# Side-chain changes in a minibinder for a lamprey kinase

The target was dual specificity tyrosine-phosphorylation-regulated kinase 2-like from lampreys (Petromyzontidae), possibly a single domain of it. Its site was mostly helical, with nonpolar side chains interspersed with glycines and charged residues.

Target sequence: MAKELQGRASDERYGVIRVLDTFQFRGHNCLVVELLKRSLKDVVRKGSAGRIYPRRLREYTGAILDFLLYAKGRGVVHADIKPDNILLTADGKVRVNDFGCSFYLKYKTQTVGGTLPYMAPELLLGYRVTCAVDMWALGCTVAELATGKVLFNSQTYKDHLHRCIEMGSETPDDA

Starting 68-residue binder: DEEKKIKYFAASFAAFLYLLSNTDDPKKREKLKKEFKKELKKYADEVNPDVVKLFDYLFDEVFERYFS

Folding the sequences together gives this model.
């Protein structure tokens, strides 16, 4: 799957991590990838403000959207969108990494995968998933980058499901 | 309290992106957009206005580029 998304013409344009070379070493398939500076998780944790500036966040969100539009057009669900998987090149460009949970919509090959705080309800329940799970995860990611705090800091699948349902059922008042 | 309000507003943002993704009906998408803008107004005087403006901008970008 990652090979099809990493086609030469689309790599730089749509923010897929660039594979520069491949080789075998001692029976292992090895990839040479472009040098990446840090993840957006790192930027939030190491920044003095503990969050990302509105102008930069607008830029990063736009770049992630470029990727998600490309992936949707190819029928691909990434399934693990989170700040840790959004990397920056040395010149500040966004690259989406880690297609280990990714799958094609047409092939009913999905697992209970991804990263718990960013999981949509259908991923938690093992139902059929669509590109909607990437948009849920985008929302969770953007919220974390904007605030510096994990939106749903869940420890178990049951805890996460409860938090998602709780948020959907009622908006808290000022008390 | 303000942090809690910001958390619920941010959760609303994620929920609206998710709901938009689960429909292809342009009329339903416009209804969801109006509902999110109503949610924005609800929080406009209760939380940091810079946060409200940021999510307003980001929602419009996502809506126009991904769902239009």
């Amino acid at each position: 799957m990652a090979k099809e998304l990493q086609g030469r013409a689309s790599d730089e344009r749509y923010g897929v991590i660039r594979v520069l070379d491949t080789f075998q070493f001692r029976g292992h398939n090895c990839l040479v990838v472009e040098l990446l500076k840090r993840s957006l998780k790192d930027v939030v944790r190491k920044g003095s403000a503990g969050r990302i500036y509105p102008r930069r966040l607008r830029e990063y969100t736009g770049a992630i959207l470029d990727f998600l539009l490309y992936a949707k057009g190819r029928g691909v669900v990434h399934a693990d969108i989170k700040p840790d998987n959004i990397l920056l090149t040395a010149d500040g460009k966004v690259r989406v990494n880690d297609f280990g949970c990714s799958f094609y919509l047409k092939y009913k090959t999905q697992t209970v995968g991804g990263t718990l705080p960013y999981m949509a309800p259908e991923l938690l329940l093992g139902y059929r998933v669509t590109c909607a799970v990437d948009m849920w995860a985008l929302g969770c990611t953007v919220a974390e980058l904007a605030t510096g705090k994990v939106l749903f800091n869940s420890q178990t699948y049951k805890d996460h499901l409860h938090r998602c349902i709780e948020m959907g059922s009622e908006t808290p008042d000022d008390a | 309290d303000e942090e809690k309000k910001i958390k619920y507003f941010a959760a609303s943002f994620a929920a609206f992106l998710y709901l938009l993704s689960n429909t292809d009906d342009p009329k339903k998408r416009e209804k969801l957009k109006k509902e999110f803008k109503k949610e924005l107004k609800k929080y406009a005087d209760e939380v940091n206005p810079d946060v409200v403006k940021l999510f307003d901008y980001l929602f419009d970008e996502v809506f126009e580029r991904y769902f239009s």

The binder met this surface through helices 1 and 3. Each variant was made from, and compared with, the working design, meaning the best so far. All structures and outcomes here were predicted by a model, and none was measured in an experiment.

## 1. Positions 11 and 65

Ala11Val with Arg65Trp gave a far poorer predicted binder. In helix 1, Ala11 had nestled against target Leu151, Phe152 and Met167, while Arg65 in helix 3 had formed a salt bridge with target Asp66. The variant could not be placed reliably, so crowding and a lost charge pair remained only possible causes.

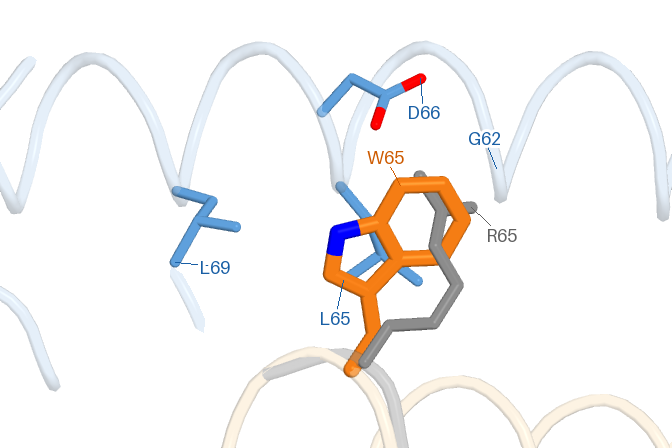
Arg65Trp is shown with the old side chain gray, the new one orange, and target Gly62, Leu65 and Asp66 blue. Each close-up shows one of several predicted models, with close polar atoms joined by dashes; the discussion ignores those that don't recur across predictions.

## 2. Positions 8, 11, 39 and 67

Predicted binding was much weaker with Tyr8Ser, Ala11Asp, Glu39Val and Phe67Leu. Binder Tyr8 and Phe67 had rested on target Met167 and Met135, respectively. No dependable complex emerged, but burying a charge in Ala11's nonpolar niche was a plausible cost.

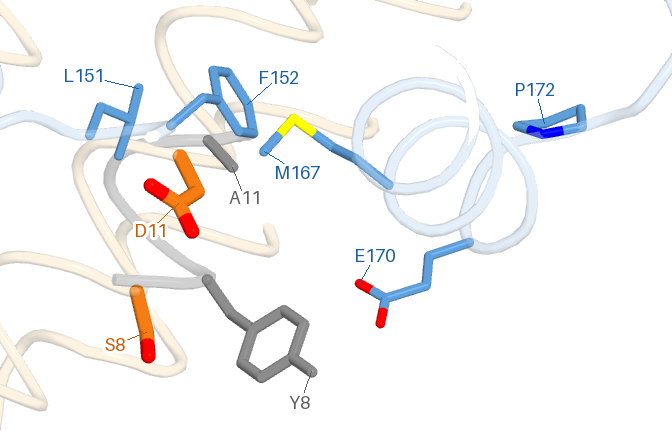
Ala11Asp and Tyr8Ser appear with target Leu151, Phe152 and Met167.

## 3. Positions 18 and 21

Tyr18His and Ser21Ala, both in helix 1, made a far better predicted binder, which became the working design. Histidine preserved the hydrogen bond to target Glu122 and packing against Ala132 and Trp136, while giving up Ala120 and Pro121. Alanine, like serine, met target Ala132 and Met135. Either a better-fitting ring or removal of a hydroxyl from nonpolar surroundings may have helped.

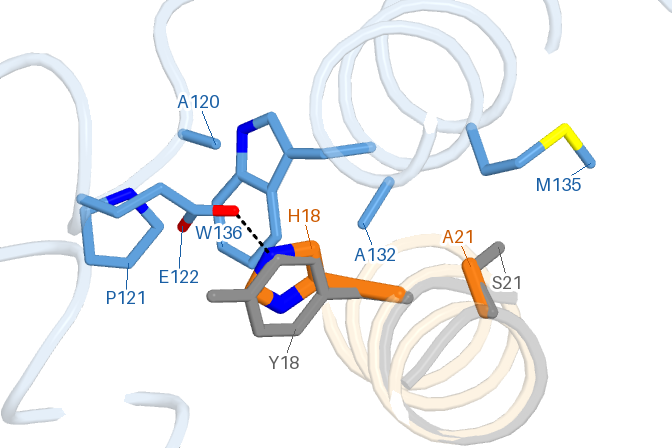
Tyr18His and Ser21Ala appear with target Glu122, Ala132, Met135 and Trp136.

## 4. Positions 28, 35, 39 and 62

Lys28Glu, Glu35Lys, Glu39Ile and Val62Ile left predicted binding about the same and were not kept. The first three lay in helix 2, which had little contact with the target. In helix 3, isoleucine leaned on target Leu65 as valine had.

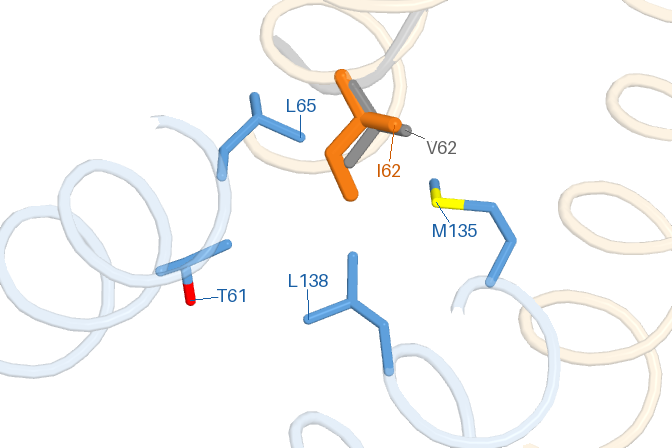
Val62Ile is drawn with target Thr61, Leu65 and Leu138.

## 5. Positions 17, 54, 65 and 67

The variant carrying Leu17Phe, Leu54Glu, Arg65Leu and Phe67His was far inferior by the score. Losing Arg65 removed both the salt bridge to target Asp66 and a hydrogen bond to the Gly62 backbone. Binder His67 let go of target Met135, and Glu54 set a charge against target Pro54. Any of these could have hurt.

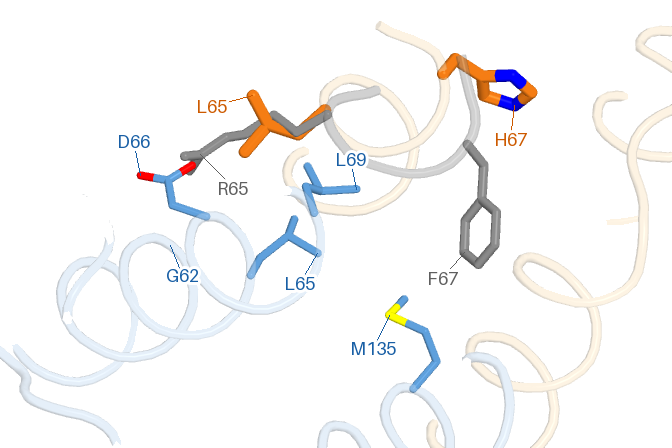
Arg65Leu and Phe67His appear with target Gly62, Asp66 and Met135.

## 6. Positions 7 and 57

With Lys7Gln and Tyr57Asp, the design was about as likely to bind, by the model, and neither change was retained. Glutamine removed a like charge near target Arg163 but loosened contact with Leu151. Aspartate replaced packing against target Arg58 with a salt bridge. Gains and losses may have cancelled.

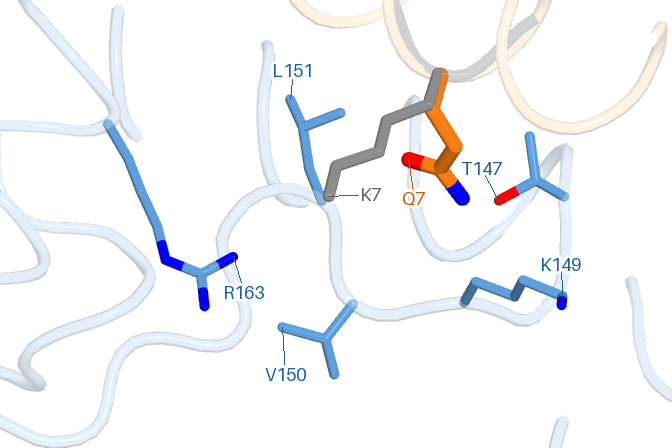
Lys7Gln is shown with target Leu151 and Arg163.

## 7. Positions 18, 35, 62 and 66

His18Gln, Glu35Lys, Val62Ile and Tyr66Phe weakened predicted binding. Glutamine still hydrogen-bonded to target Glu122 but no longer met Ala132, while binder Ile62 and Phe66 kept their predecessors' partners. The histidine ring or the tyrosine hydroxyl may have mattered.

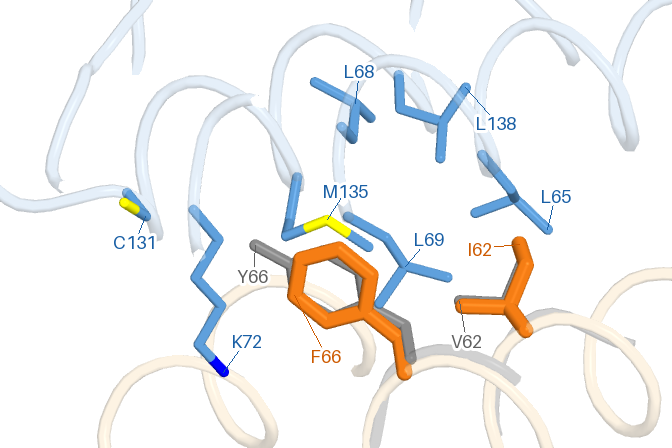
Tyr66Phe and Val62Ile appear with target Leu65, Leu69, Lys72 and Met135.

## 8. Positions 14 and 46

Predicted binding was stronger with Ala14Val and Glu46Lys, and both entered the working design. In helix 1, alanine had faced target Gly139; valine also reached Trp136 and Cys140, apparently filling room left by the glycine. Lys46, in a binder loop, gained a salt bridge to target Asp173, so either change could have contributed.

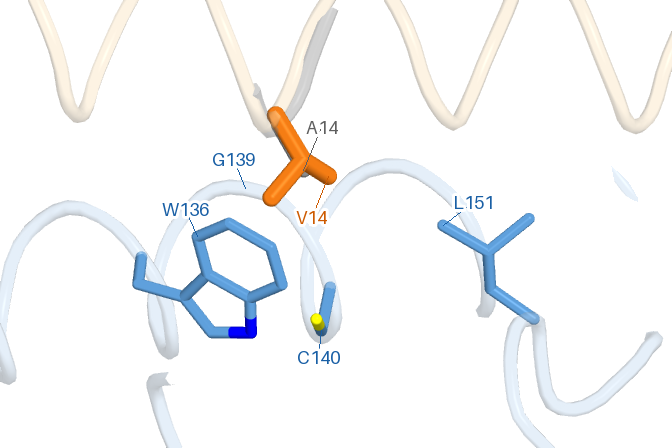
Ala14Val is drawn with target Trp136, Gly139 and Cys140.

## 9. Positions 5, 17, 21 and 43

Lys5Glu, Leu17Phe, Ala21Leu and Tyr43Phe made the design much less likely to bind, by the model. The enlarged residues 17 and 21 both met target Met135, and the binder shifted, its Lys7 and Tyr8 leaving target Met167. Extra bulk may have displaced helix 1. Binder residue 43 also lost target Pro172.

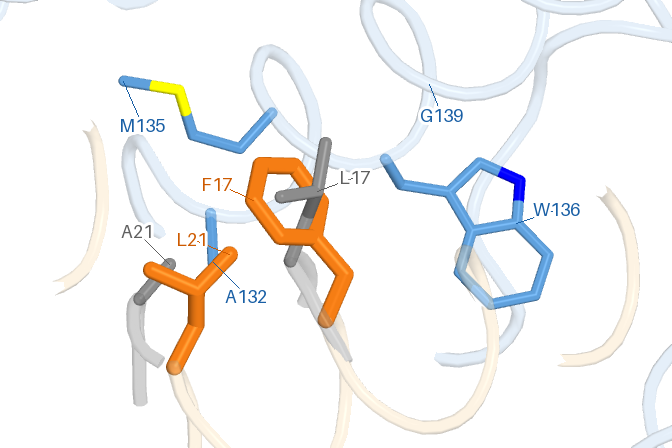
Ala21Leu and Leu17Phe appear with target Ala132 and Met135.

## 10. Positions 43 and 62

A far poorer predicted binder resulted from Tyr43Val and Val62Tyr. Valine in helix 2 lost touch with target Pro172, while the new tyrosine spread across target Arg58, Gly62 and Leu65. Wider contact need not mean better fit, and the ring may have been too large.

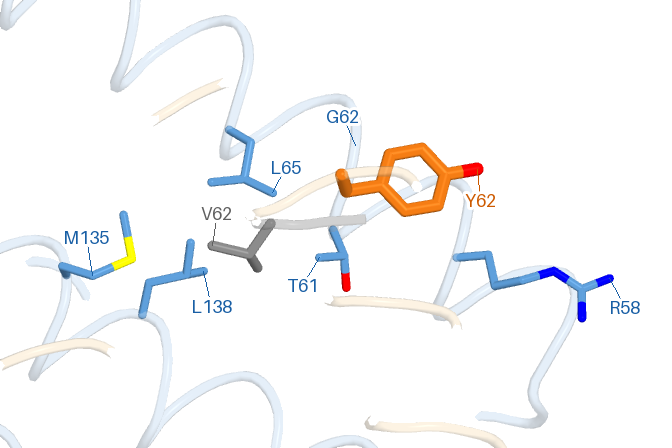
Val62Tyr is shown with target Arg58, Gly62 and Leu65.

## 11. Positions 4 and 55

Lys4Arg with Phe55Asn sharply weakened predicted binding. Binder residue 4 had no lasting target contact in either form. Phe55 in helix 3 had covered target Ala143, which asparagine did not, making lost nonpolar packing the likelier cause.

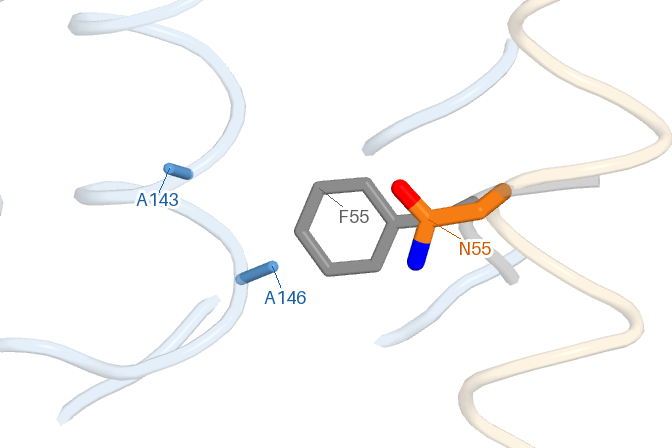
Phe55Asn is drawn with target Ala143 and Ala146.

## 12. Positions 8 and 13

The pairing of Tyr8Trp and Phe13Leu was inferior by the score. Tryptophan hydrogen-bonded to the target's Glu170 backbone but exchanged Met167 for Thr171 and Pro172. Binder Phe13 had lain over target Gly139 and Val142, whereas leucine only grazed Val142, suggesting that a flat ring suited this patch.

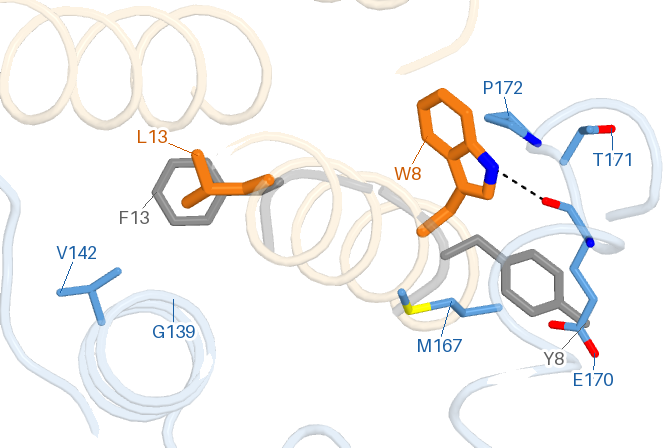
Tyr8Trp and Phe13Leu appear with target Gly139, Val142, Met167 and Glu170.

## 13. Positions 18 and 66

His18Thr plus Tyr66Phe produced a much poorer predicted binder. Threonine kept target Trp136 but lost Ala132 and the Glu122 hydrogen bond; phenylalanine lost target Leu65. Variant 7 shared Tyr66Phe, kept that bond and suffered less, hinting that the bond mattered, although other residues also differed.

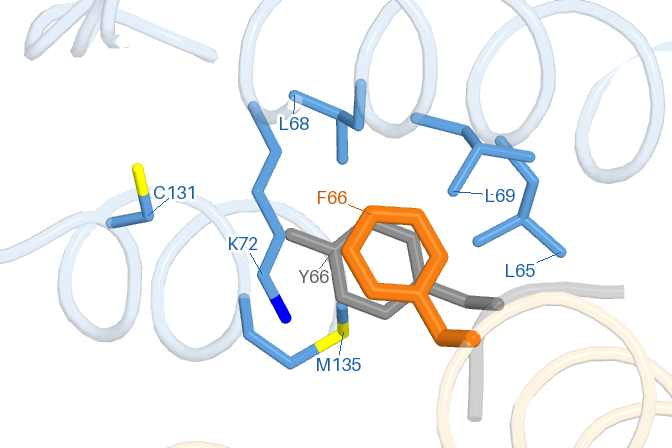
Tyr66Phe is shown with target Leu65, Leu68, Leu69 and Lys72.

## 14. Positions 10, 13, 66 and 67

By the model, binding was less likely after Ala10Gly, Phe13Tyr, Tyr66Trp and Phe67Asn. Glycine scarcely reached target Leu151, tyrosine only brushed Gly139 and Val142, and asparagine abandoned Met135. Tryptophan added contact with target Cys131 and a backbone hydrogen bond to Lys72, but looser packing elsewhere probably outweighed any benefit.

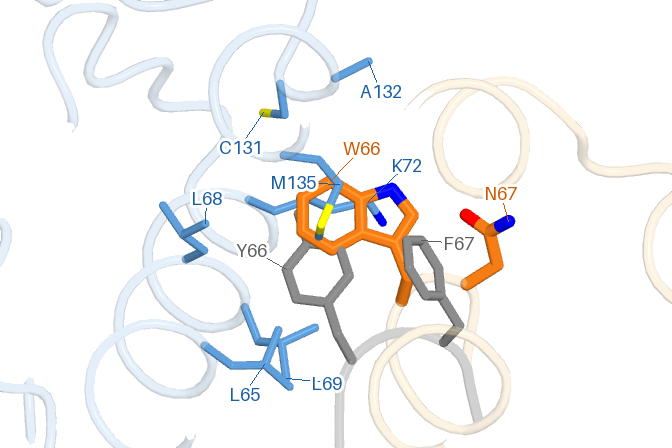
Tyr66Trp and Phe67Asn appear with target Lys72, Cys131 and Met135.

## 15. Positions 8, 15, 61 and 62

Tyr8Arg, Ala15Ser, Glu61Leu and Val62Ile gave a better predicted binder and were kept. In helix 3, Leu61 traded a salt bridge with target Arg58 for packing against Thr61 and Leu65. Binder Ile62 met both of those and target Leu138. Arginine relinquished target Met167, and serine made no lasting contact. Broader nonpolar packing seemed the likeliest explanation, though earlier variants containing Val62Ile had brought no gain.

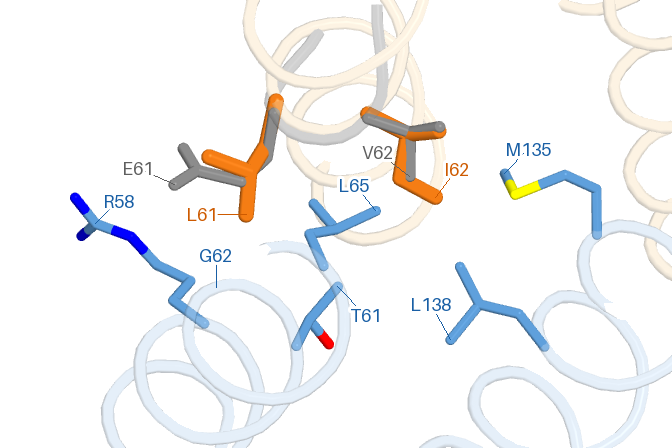
Val62Ile and Glu61Leu appear with target Arg58, Thr61, Leu65 and Leu138.

## What the target wanted

Variant 15 was the best overall and a far better predicted binder than the start, with a confidently modelled interface. It carried Tyr8Arg, Ala14Val, Ala15Ser, Tyr18His, Ser21Ala, Glu46Lys, Glu61Leu and Val62Ile.

Final sequence: DEEKKIKRFAASFVSFLHLLANTDDPKKREKLKKEFKKELKKYADKVNPDVVKLFDYLFDLIFERYFS

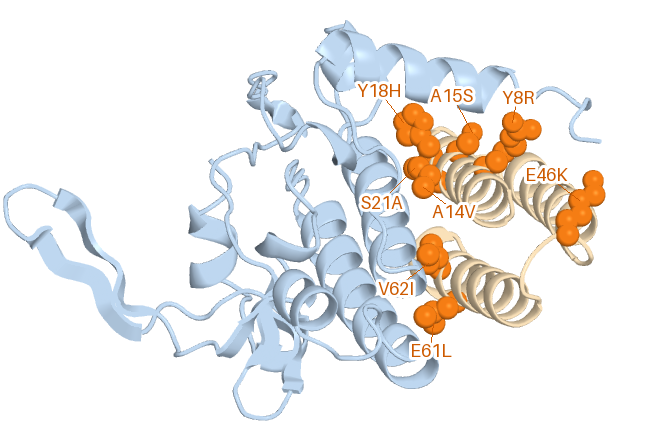
The final complex is shown with the target pale blue, the binder pale orange and the changed side chains as orange spheres.

Because changes came in groups, individual preferences remained inferences. On binder helix 1, the predictions favored alanines at 11 and 21, phenylalanine at 13 and valine at 14 around target Gly139, and histidine at 18 to reach target Glu122.

On helix 3, they favored nonpolar residues at 54, 61 and 62 alongside the unchanged Leu58, aromatic rings at 55, 66 and 67, and arginine at 65 opposite target Asp66. They disfavored variants that added bulk at 11 or 21, put a ring at 17 or 62, dropped the hydrogen bond to target Glu122, or replaced interface phenylalanines with polar side chains.